The target is holo-[acyl-carrier-protein] synthase from Eggerthellaceae, an enzyme that attaches a phosphopantetheine arm to acyl carrier protein. The binder is a nanobody, and both chains are numbered sequentially as shown, without an antibody numbering scheme.

Target sequence: MIIGIGTDILEHEQLAALDGKWDDAFFRRTFTPAEHAEALASTNPLHYFAGRFCVKESVIKAFNGWAETAQMKDIETLSDPTGEPRVYMRGALEGVLPDDTHVHVSISHDKHFSVAFVVGERP

Starting nanobody: EVQLVESGGGLVQPGGSLRLSCAASGRTFGIRELGWFRQAPGKGRELVASIFRSVGNTYYPDSVEGRFTISRDNAKRMVYLQMNSLRAEDTAVYYCAASAGVGFGKLPDYWGQGTQVTVSS

Modelled complex:
């Protein structure tokens, strides 16, 4: 049973002024240390950050009605050993979804845009 | 296209408080970040507060942190700036701003017309 769906698209140009400025308050307040480390190890950190930001927005859309106190860092996306993105609910979002909820994510990008798609489901 | 209209500016004594409001209208769906900038005479515009539209993450520069608080009401399409412990150096035109982008490293996409705040004895 699908309990939520969300998507988000972000033009890379919207972040271009911050490229290489990884200590900027935007990155520090938005991404977890693990997300930072993965971005900096990637071939294109700006695209990596854009994709993970799209996941955060997509999760918020998919599970509308969550507490307004949620922070961007509460939604963490990391690569599993096969390179596939996995979403983790941290901090204020721990335990907010039903215990049997599965959250699926897909991220895509081209030269100009990143897009993420999130589906929440229960058996 | 988004229209932003500020209100609440005025004259206030040092140590006083003032609350600015910003009404947003038009195609606000694509807005990701909202903020307040100020411009003192002869100076450039500087960011004094920002907030994500989707979540409550905020940002303040050191010059106003602990004194200013940004908030928003997405249902009413309103953004607010509560300014406490006002000082003469806070005298400026205050602008509401909005962007489809994030991190106001580039200029915002939309600006209000500005509201004057004057802190004087």
């Amino acid at each position: 049973m699908i309990i939520g769906i969300g998507t988000d698209i972000l033009e890379h140009e919207q972040l271009a002024a911050l490229d290489g400025k990884w200590d900027d308050a935007f990155f520090r307040r938005t991404f977890t240390p693990a997300e930072h480390a993965e971005a900096l190890a990637s071939t294109n950190p700006l695209h990596y950050f854009a994709g993970r930001f799209c996941v955060k927005e997509s999760v918020i859309k998919a599970f509308n009605g969550w507490a307004e106190t949620a922070q961007m860092k509460d939604i963490e996306t990391l690569s599993d050993p096969t390179g596939e993105p996995r979403v983790y609910m941290r901090g204020a979002l721990e335990g907010v979804l039903p215990d049997d909820t599965h959250v699926h994510v897909s991220i895509s990008h081209d030269k100009h845009f990143s897009v993420a798609f999130v589906v929440g489901e229960r058996p | 296209e988004v229209q932003l209209v500020e209100s609440g500016g005025g004259l206030v004594q040092p140590g006083g408080s003032l609350r600015l409001s910003c009404a947003a209208s038009g195609r606000t769906f694509g807005i990701r970040e909202l903020g307040w900038f100020r411009q003192a005479p002869g100076k450039g515009r500087e960011l004094v507060a920002s907030i994500f539209r989707s979540v409550g993450n905020t940002y303040y520069p050191d010059s106003v942190e602990g004194r200013f608080t940004i908030s928003r009401d997405n249902a009413k399409r309103m953004v607010y700036l509560q300014m406490n412990s006002l000082r003469a150096e806070d005298t400026a035109v205050y602008y509401c701003a909005a962007s489809a982008g994030v991190g106001f490293g580039k200029l915002p996409d939309y600006w209000g017309q500005g509201t004057q705040v004057t802190v004087s004895s």

The site is largely helical. It offers hydrophobic side chains (Leu15, Phe26, Phe53, Ile60, Met72) alongside polar and charged ones (Gln14, Arg29, Glu57), with a strand contributing Asp8 to Leu10 and a loop contributing Ala70 and Gln71. The starting nanobody meets it with all three CDR loops. Every structure and every statement about binding below comes from computational prediction, not measurement.

Each mutant is compared with the parent, the best design up to that point. Edits always refer to the nanobody.

## Serine at 101

G101S is expected to reduce affinity. In the parent, the backbone of CDR3 residue Gly101 hydrogen-bonds to the target's Gln14, whereas serine only grazes that residue. Losing the bond may account for the decline in this setting, and the edit is dropped.

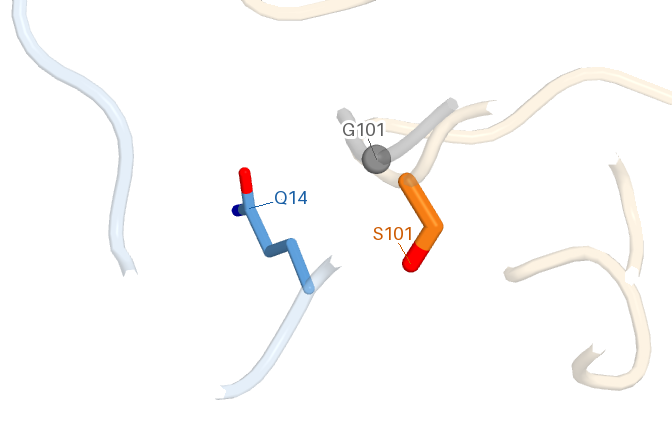
G101S beside target Gln14, with the old side chain in gray, the new one in orange and target residues in blue. The close-ups each come from a single predicted structure, whose polar contacts are dashed; the text counts only contacts that most of the models share.

## Positions 54 and 58

With S54A/T58N, computed binding goes down sharply. Ser54 in CDR2 hydrogen-bonds to target Glu57 and rests against Ile60; alanine has no hydroxyl and scarcely reaches either. Position 58 stays peripheral to target Arg29. The missing hydroxyl is the likelier cause, although the edits are not separated. The parent stands.

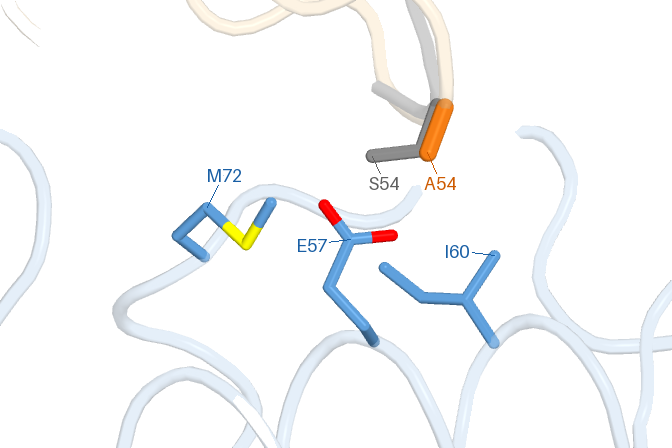
S54A with target Glu57, Ile60 and Met72.

## Asparagine at 54

S54N is expected to hurt. Although asparagine can donate hydrogen bonds, it too makes little contact with target Glu57 and Ile60. The binder's Gly56 gains a backbone bond to target Ala70, but its Arg32 leaves target Leu10. Serine is kept, apparently having the right reach for the glutamate.

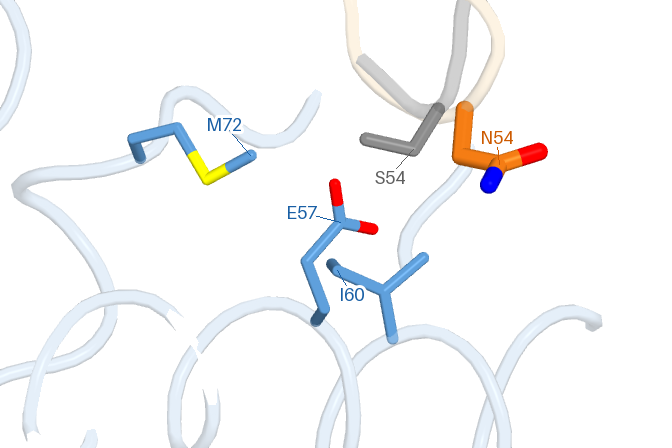
S54N near target Glu57, Ile60 and Met72.

## Aspartate at 33

Computed binding falls steeply with E33D, which is discarded. Glu33 in CDR1 forms a salt bridge with target Arg29, while the mutant cannot be placed reliably on the target. Aspartate keeps the charge but is one methylene shorter, suggesting that reach matters as well as charge.

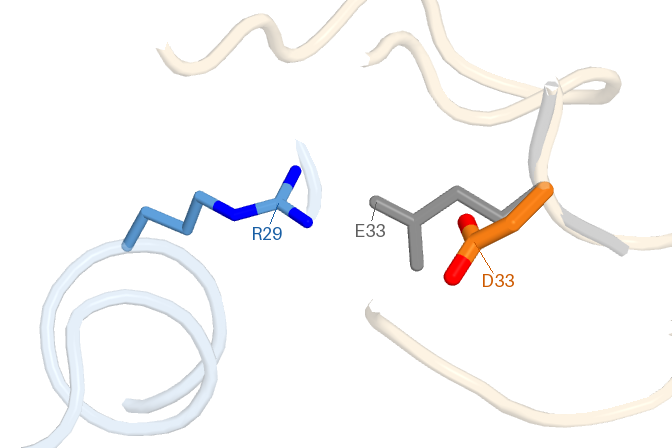
E33D and target Arg29, with the mutant laid onto the parent's pose.

## Tyrosine at 102

V102Y is expected to reduce affinity greatly. Like valine, tyrosine sits against target Leu15, Phe26 and Phe53, and it adds a hydrogen bond to Glu57. However, the binder's Arg32 loses target Phe53 and its Val55 loses target Ala70. The large ring may disturb its neighbours, so valine remains.

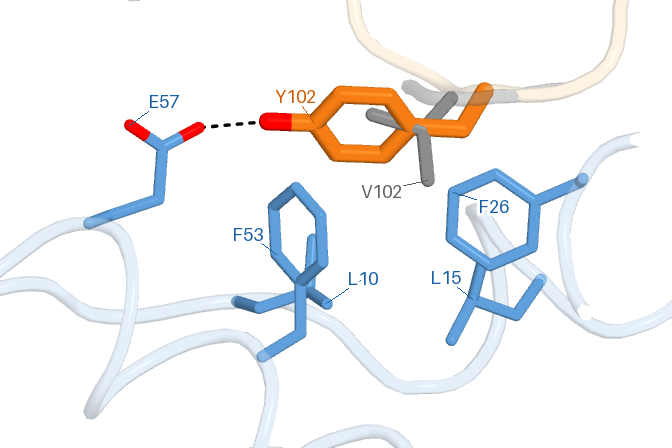
V102Y among target Leu10, Leu15, Phe26, Phe53 and Glu57.

## Positions 50, 52 and 106

S50G/F52V/K106L is expected to hurt badly and is set aside. Ser50 and Lys106 lie at the fringe of the interface, whereas Phe52 in CDR2 contacts target Phe26, Arg29, Phe53 and Met72. Valine may be too short to fill that space, but with three edits and no dependable model of the complex, this is conjecture.

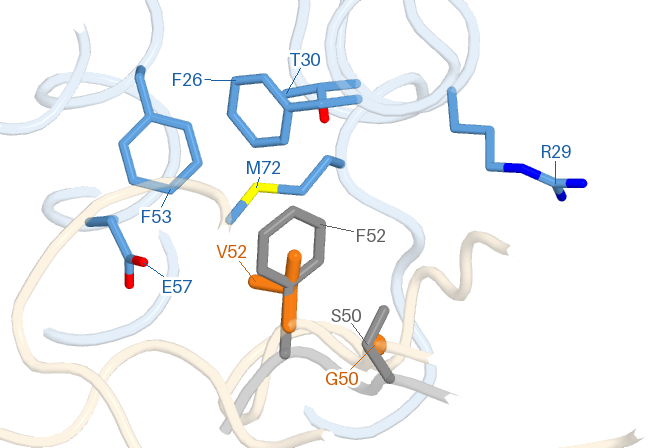
F52V and S50G with target Phe26, Arg29, Phe53 and Met72.

## Positions 57 and 58

For N57R/T58S, computed binding goes far down, and the parent is retained. The binder's Asn57 hydrogen-bonds to target Gln71 and to the backbones of Arg29 and Met72; Thr58 contributes little. The mutant's placement is uncertain, but a long, positive arginine plausibly fits poorly so close to the target's own arginine.

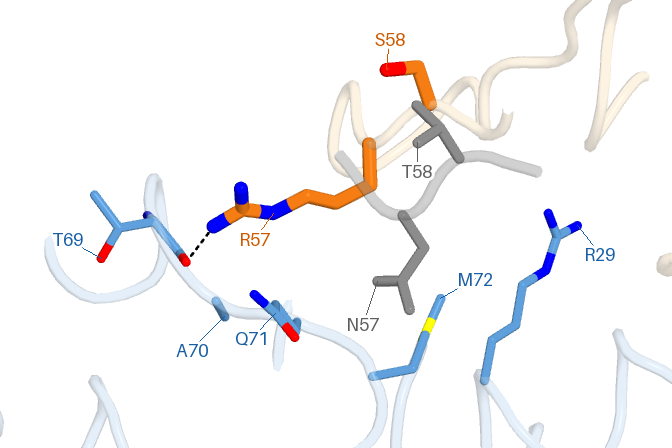
N57R and T58S near target Arg29, Gln71 and Met72.

## Positions 55 and 102

V55A/V102P is expected to enhance affinity. Alanine gives up valine's contacts with target Ile60 and Ala70 but keeps Met72, and neighbouring Gly56 gains a backbone hydrogen bond to target Ala70. Proline preserves the contacts with target Leu15, Phe26 and Phe53, adds Leu10, and may stiffen CDR3. Neither edit can be credited alone; both enter the new parent.

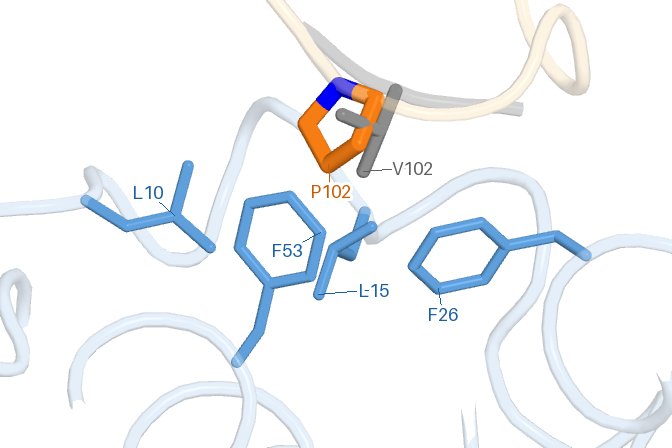
V102P against target Leu10, Leu15, Phe26 and Phe53.

## Isoleucine at 102

P102I sends computed binding down. Isoleucine touches the same four target residues as proline, but the binder's Arg32 loses target Phe53 and its Tyr59 loses target Arg29. As with tyrosine, extra bulk here seems to cost contacts elsewhere. Proline stays.

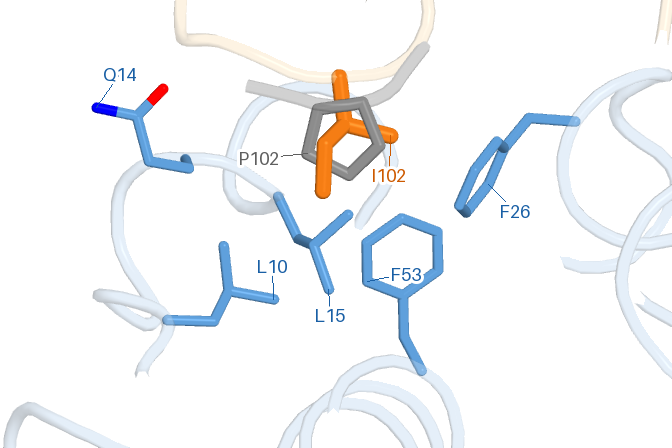
P102I with target Leu10, Leu15, Phe26 and Phe53.

## Leucine at 52

With F52L, computed binding goes up. Leucine holds on to target Phe53 and Met72 while releasing Phe26 and Arg29. The binder's Tyr59 now lies against target Phe26 and hydrogen-bonds to Thr30, perhaps using the space vacated, and Gly105 gains a backbone bond to target Ala16. This mutant becomes the parent.

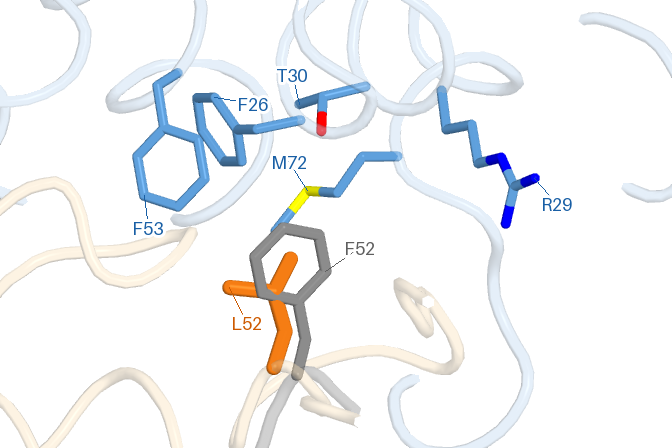
F52L among target Phe26, Arg29, Thr30, Phe53 and Met72.

## Threonine at 57

N57T is expected to reduce affinity and is not adopted. Threonine keeps the hydrogen bond to the target's Met72 backbone and makes one to Gln71, but merely packs against Arg29, whose backbone asparagine bonded. The binder's Thr58 gains a bond to target Arg29, while Gly56 loses its bond to target Gln71 and Arg32 leaves target Leu10. These mixed exchanges offer no single explanation.

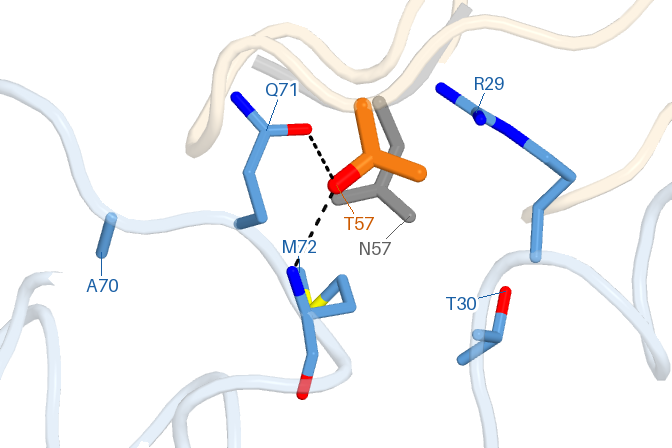
N57T with target Arg29, Gln71 and Met72.

## Positions 57, 102 and 105

N57Y/P102V/G105A is expected to hurt severely. Tyrosine retains target Met72 as a packing partner but none of asparagine's hydrogen bonds, and adjacent Gly56 loses its bonds to target Ala70 and Gln71. Valine relinquishes target Leu10. Ala105 trades glycine's backbone bonds to target Ala16 and Ala17 for contact with Leu18. Any of these losses could contribute, and the parent is unchanged.

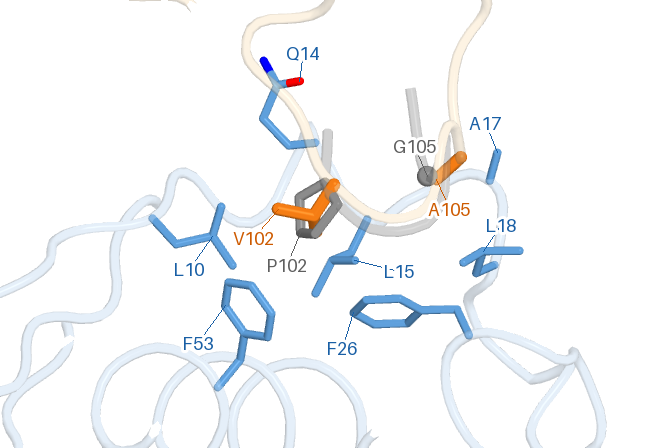
P102V and G105A near target Leu10, Leu15, Ala17, Leu18 and Phe26.

## Positions 57 and 103

Computed binding goes down with N57T/G103V, so neither edit is kept. Val103 reaches target Leu18 and Phe26, which glycine hardly meets, and Thr57 again bonds to target Gln71 and the Met72 backbone. Yet the binder's Leu52 loses target Phe53, and Gly56 lets go of target Ala70 and Gln71. The added hydrophobic contact apparently does not compensate.

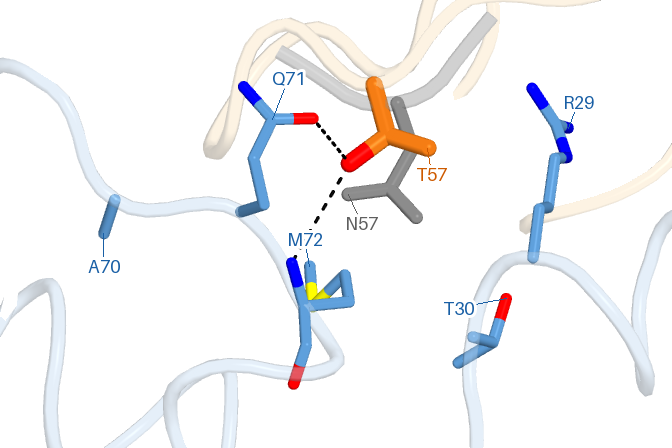
N57T beside target Arg29, Ala70, Gln71 and Met72.

## Positions 52, 57 and 105

L52I/N57R/G105E is expected to cause a large loss of affinity and is rejected. It alters the side chain lying on target Phe53 and Met72 and puts charges at two positions that hydrogen-bond to the target's backbone. No trustworthy complex emerges. Arginine at 57 is again suspect, though it is never tested alone.

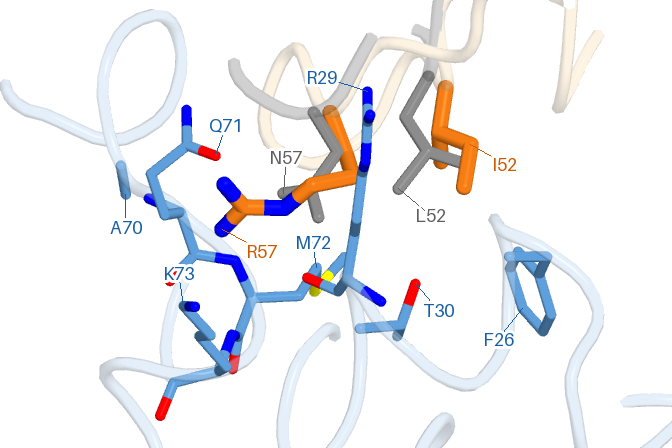
N57R and L52I near target Phe26, Arg29, Gln71 and Met72, with the mutant laid onto the parent's pose.

## Positions 52 and 58

L52F/T58R is expected to hurt. Phenylalanine regains target Phe26, but the binder's Tyr59 loses both that residue and Thr30, undoing the rearrangement seen with leucine. Arg58 also lacks the backbone hydrogen bond that Thr58 makes to target Arg29 in this parent. Either loss may matter, and the parent is kept.

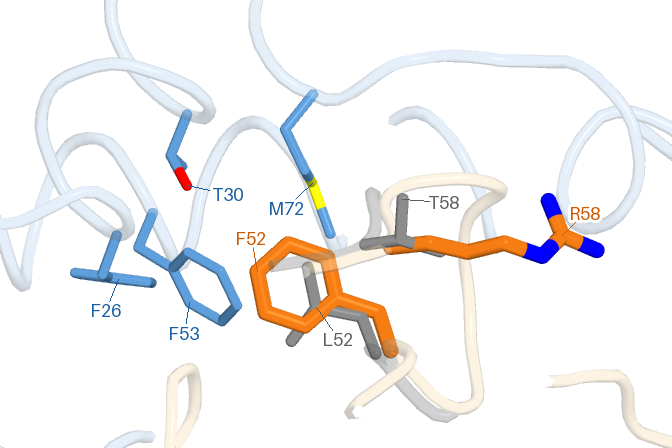
L52F and T58R with target Phe26, Thr30, Phe53 and Met72.

## Positions 52 and 105

L52F/G105T lowers computed binding and is not carried forward. Phe52 again takes target Phe26 as Tyr59 loses its contacts there and at Thr30. Thr105 replaces glycine's bonds to target Ala16 and Ala17 with a bond to the Gln14 backbone and packing against Leu18, while the binder's Lys106 loses its own bond to Gln14. The two edits' effects cannot be separated.

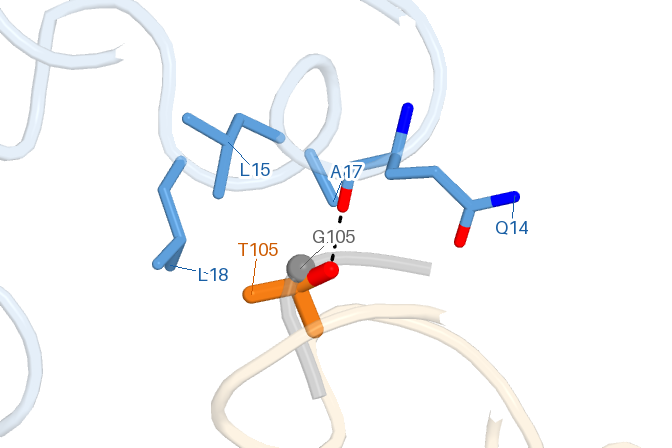
G105T alongside target Gln14, Leu15, Ala17 and Leu18.

## Positions 56 and 102

Under G56H/P102K, computed binding drops heavily, leaving the parent in place. Gly56 makes backbone hydrogen bonds to target Glu68, Ala70 and Gln71, a close approach that histidine might obstruct. Lysine would bring a charge into the hydrophobic patch that Pro102 occupies. Both explanations are tentative, since the mutant has no well-defined binding position.

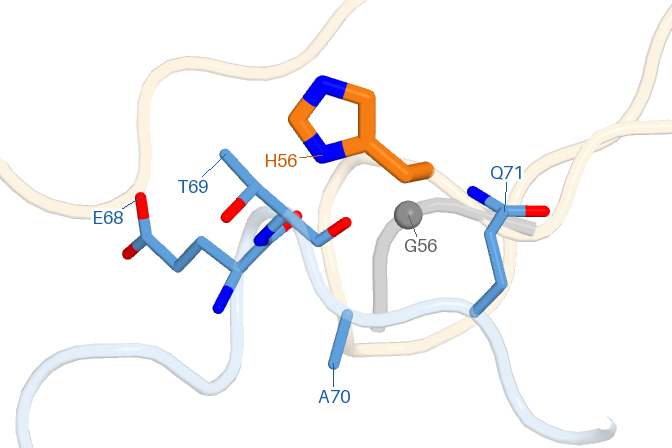
G56H by target Glu68, Ala70 and Gln71, with the mutant laid onto the parent's pose.

## Positions 52, 57 and 101

L52F/N57T/G101S is expected to enhance affinity and becomes the parent. Phe52 spans target Phe26, Arg29, Phe53 and Met72, and Thr57 packs against Arg29 while bonding to Gln71 and the Met72 backbone. Ser101 rests on target Gln14, which this parent's glycine only brushes. The binder's Ala100 gains a backbone bond to Gln14, and its Glu33 recovers the salt bridge to target Arg29.

These gains appear to outweigh the loss of Thr58's bond to target Arg29 and Tyr59's contacts with target Phe26 and Thr30. Each edit has appeared in a less favorable mutant, so their value probably depends on context, and none can take sole credit.

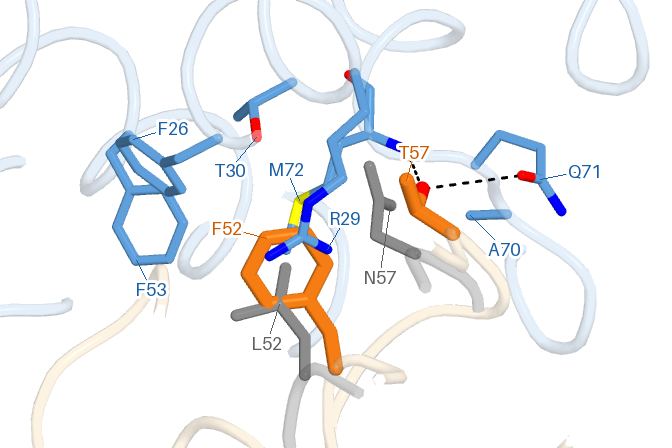
N57T and L52F with target Phe26, Arg29, Phe53, Gln71 and Met72.

## What the predictions favor

The best design carries V55A/N57T/G101S/V102P relative to the start, and its computed binding is far stronger, with a confidently modelled interface.

Final nanobody: EVQLVESGGGLVQPGGSLRLSCAASGRTFGIRELGWFRQAPGKGRELVASIFRSAGTTYYPDSVEGRFTISRDNAKRMVYLQMNSLRAEDTAVYYCAASASPGFGKLPDYWGQGTQVTVSS

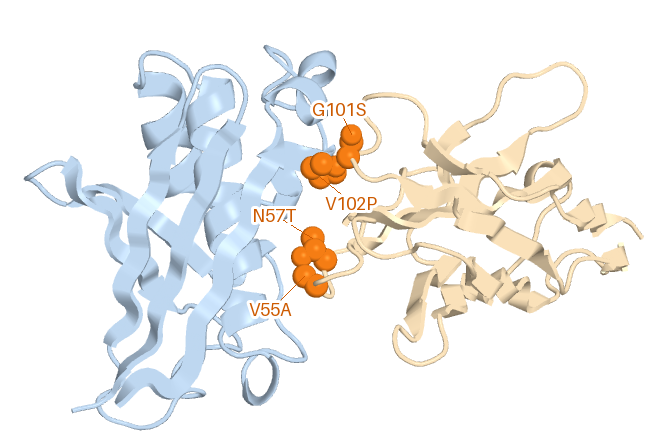
The final complex, with the target in pale blue, the binder in pale orange and side chains that differ from the start as orange spheres.

The predictions favor a hydrophobic center bordered by well-placed polar groups. The target's Phe26, Phe53 and Met72 suit phenylalanine at binder position 52, or leucine in some backgrounds, while the patch around target Leu15 suits a compact residue such as proline at 102. In CDR1, Arg32, which is never varied, pairs with target Asp8 and Glu57, and position 33 needs glutamate's length to reach target Arg29.

In CDR2, small side chains are favored: serine at 54 for target Glu57, alanine and glycine at 55 and 56 beside target Met72 and Ala70, and threonine or asparagine at 57, depending on the other edits. Serine at 101 suits target Gln14 in the final combination, though not in the starting design.

The predictions argue against shortening Glu33, replacing Ser54, or putting isoleucine or tyrosine at 102. Less certainly, because they appear only in combinations, they disfavor valine or isoleucine at 52, large residues at 56 and 57, lysine at 102 and replacement of Gly105.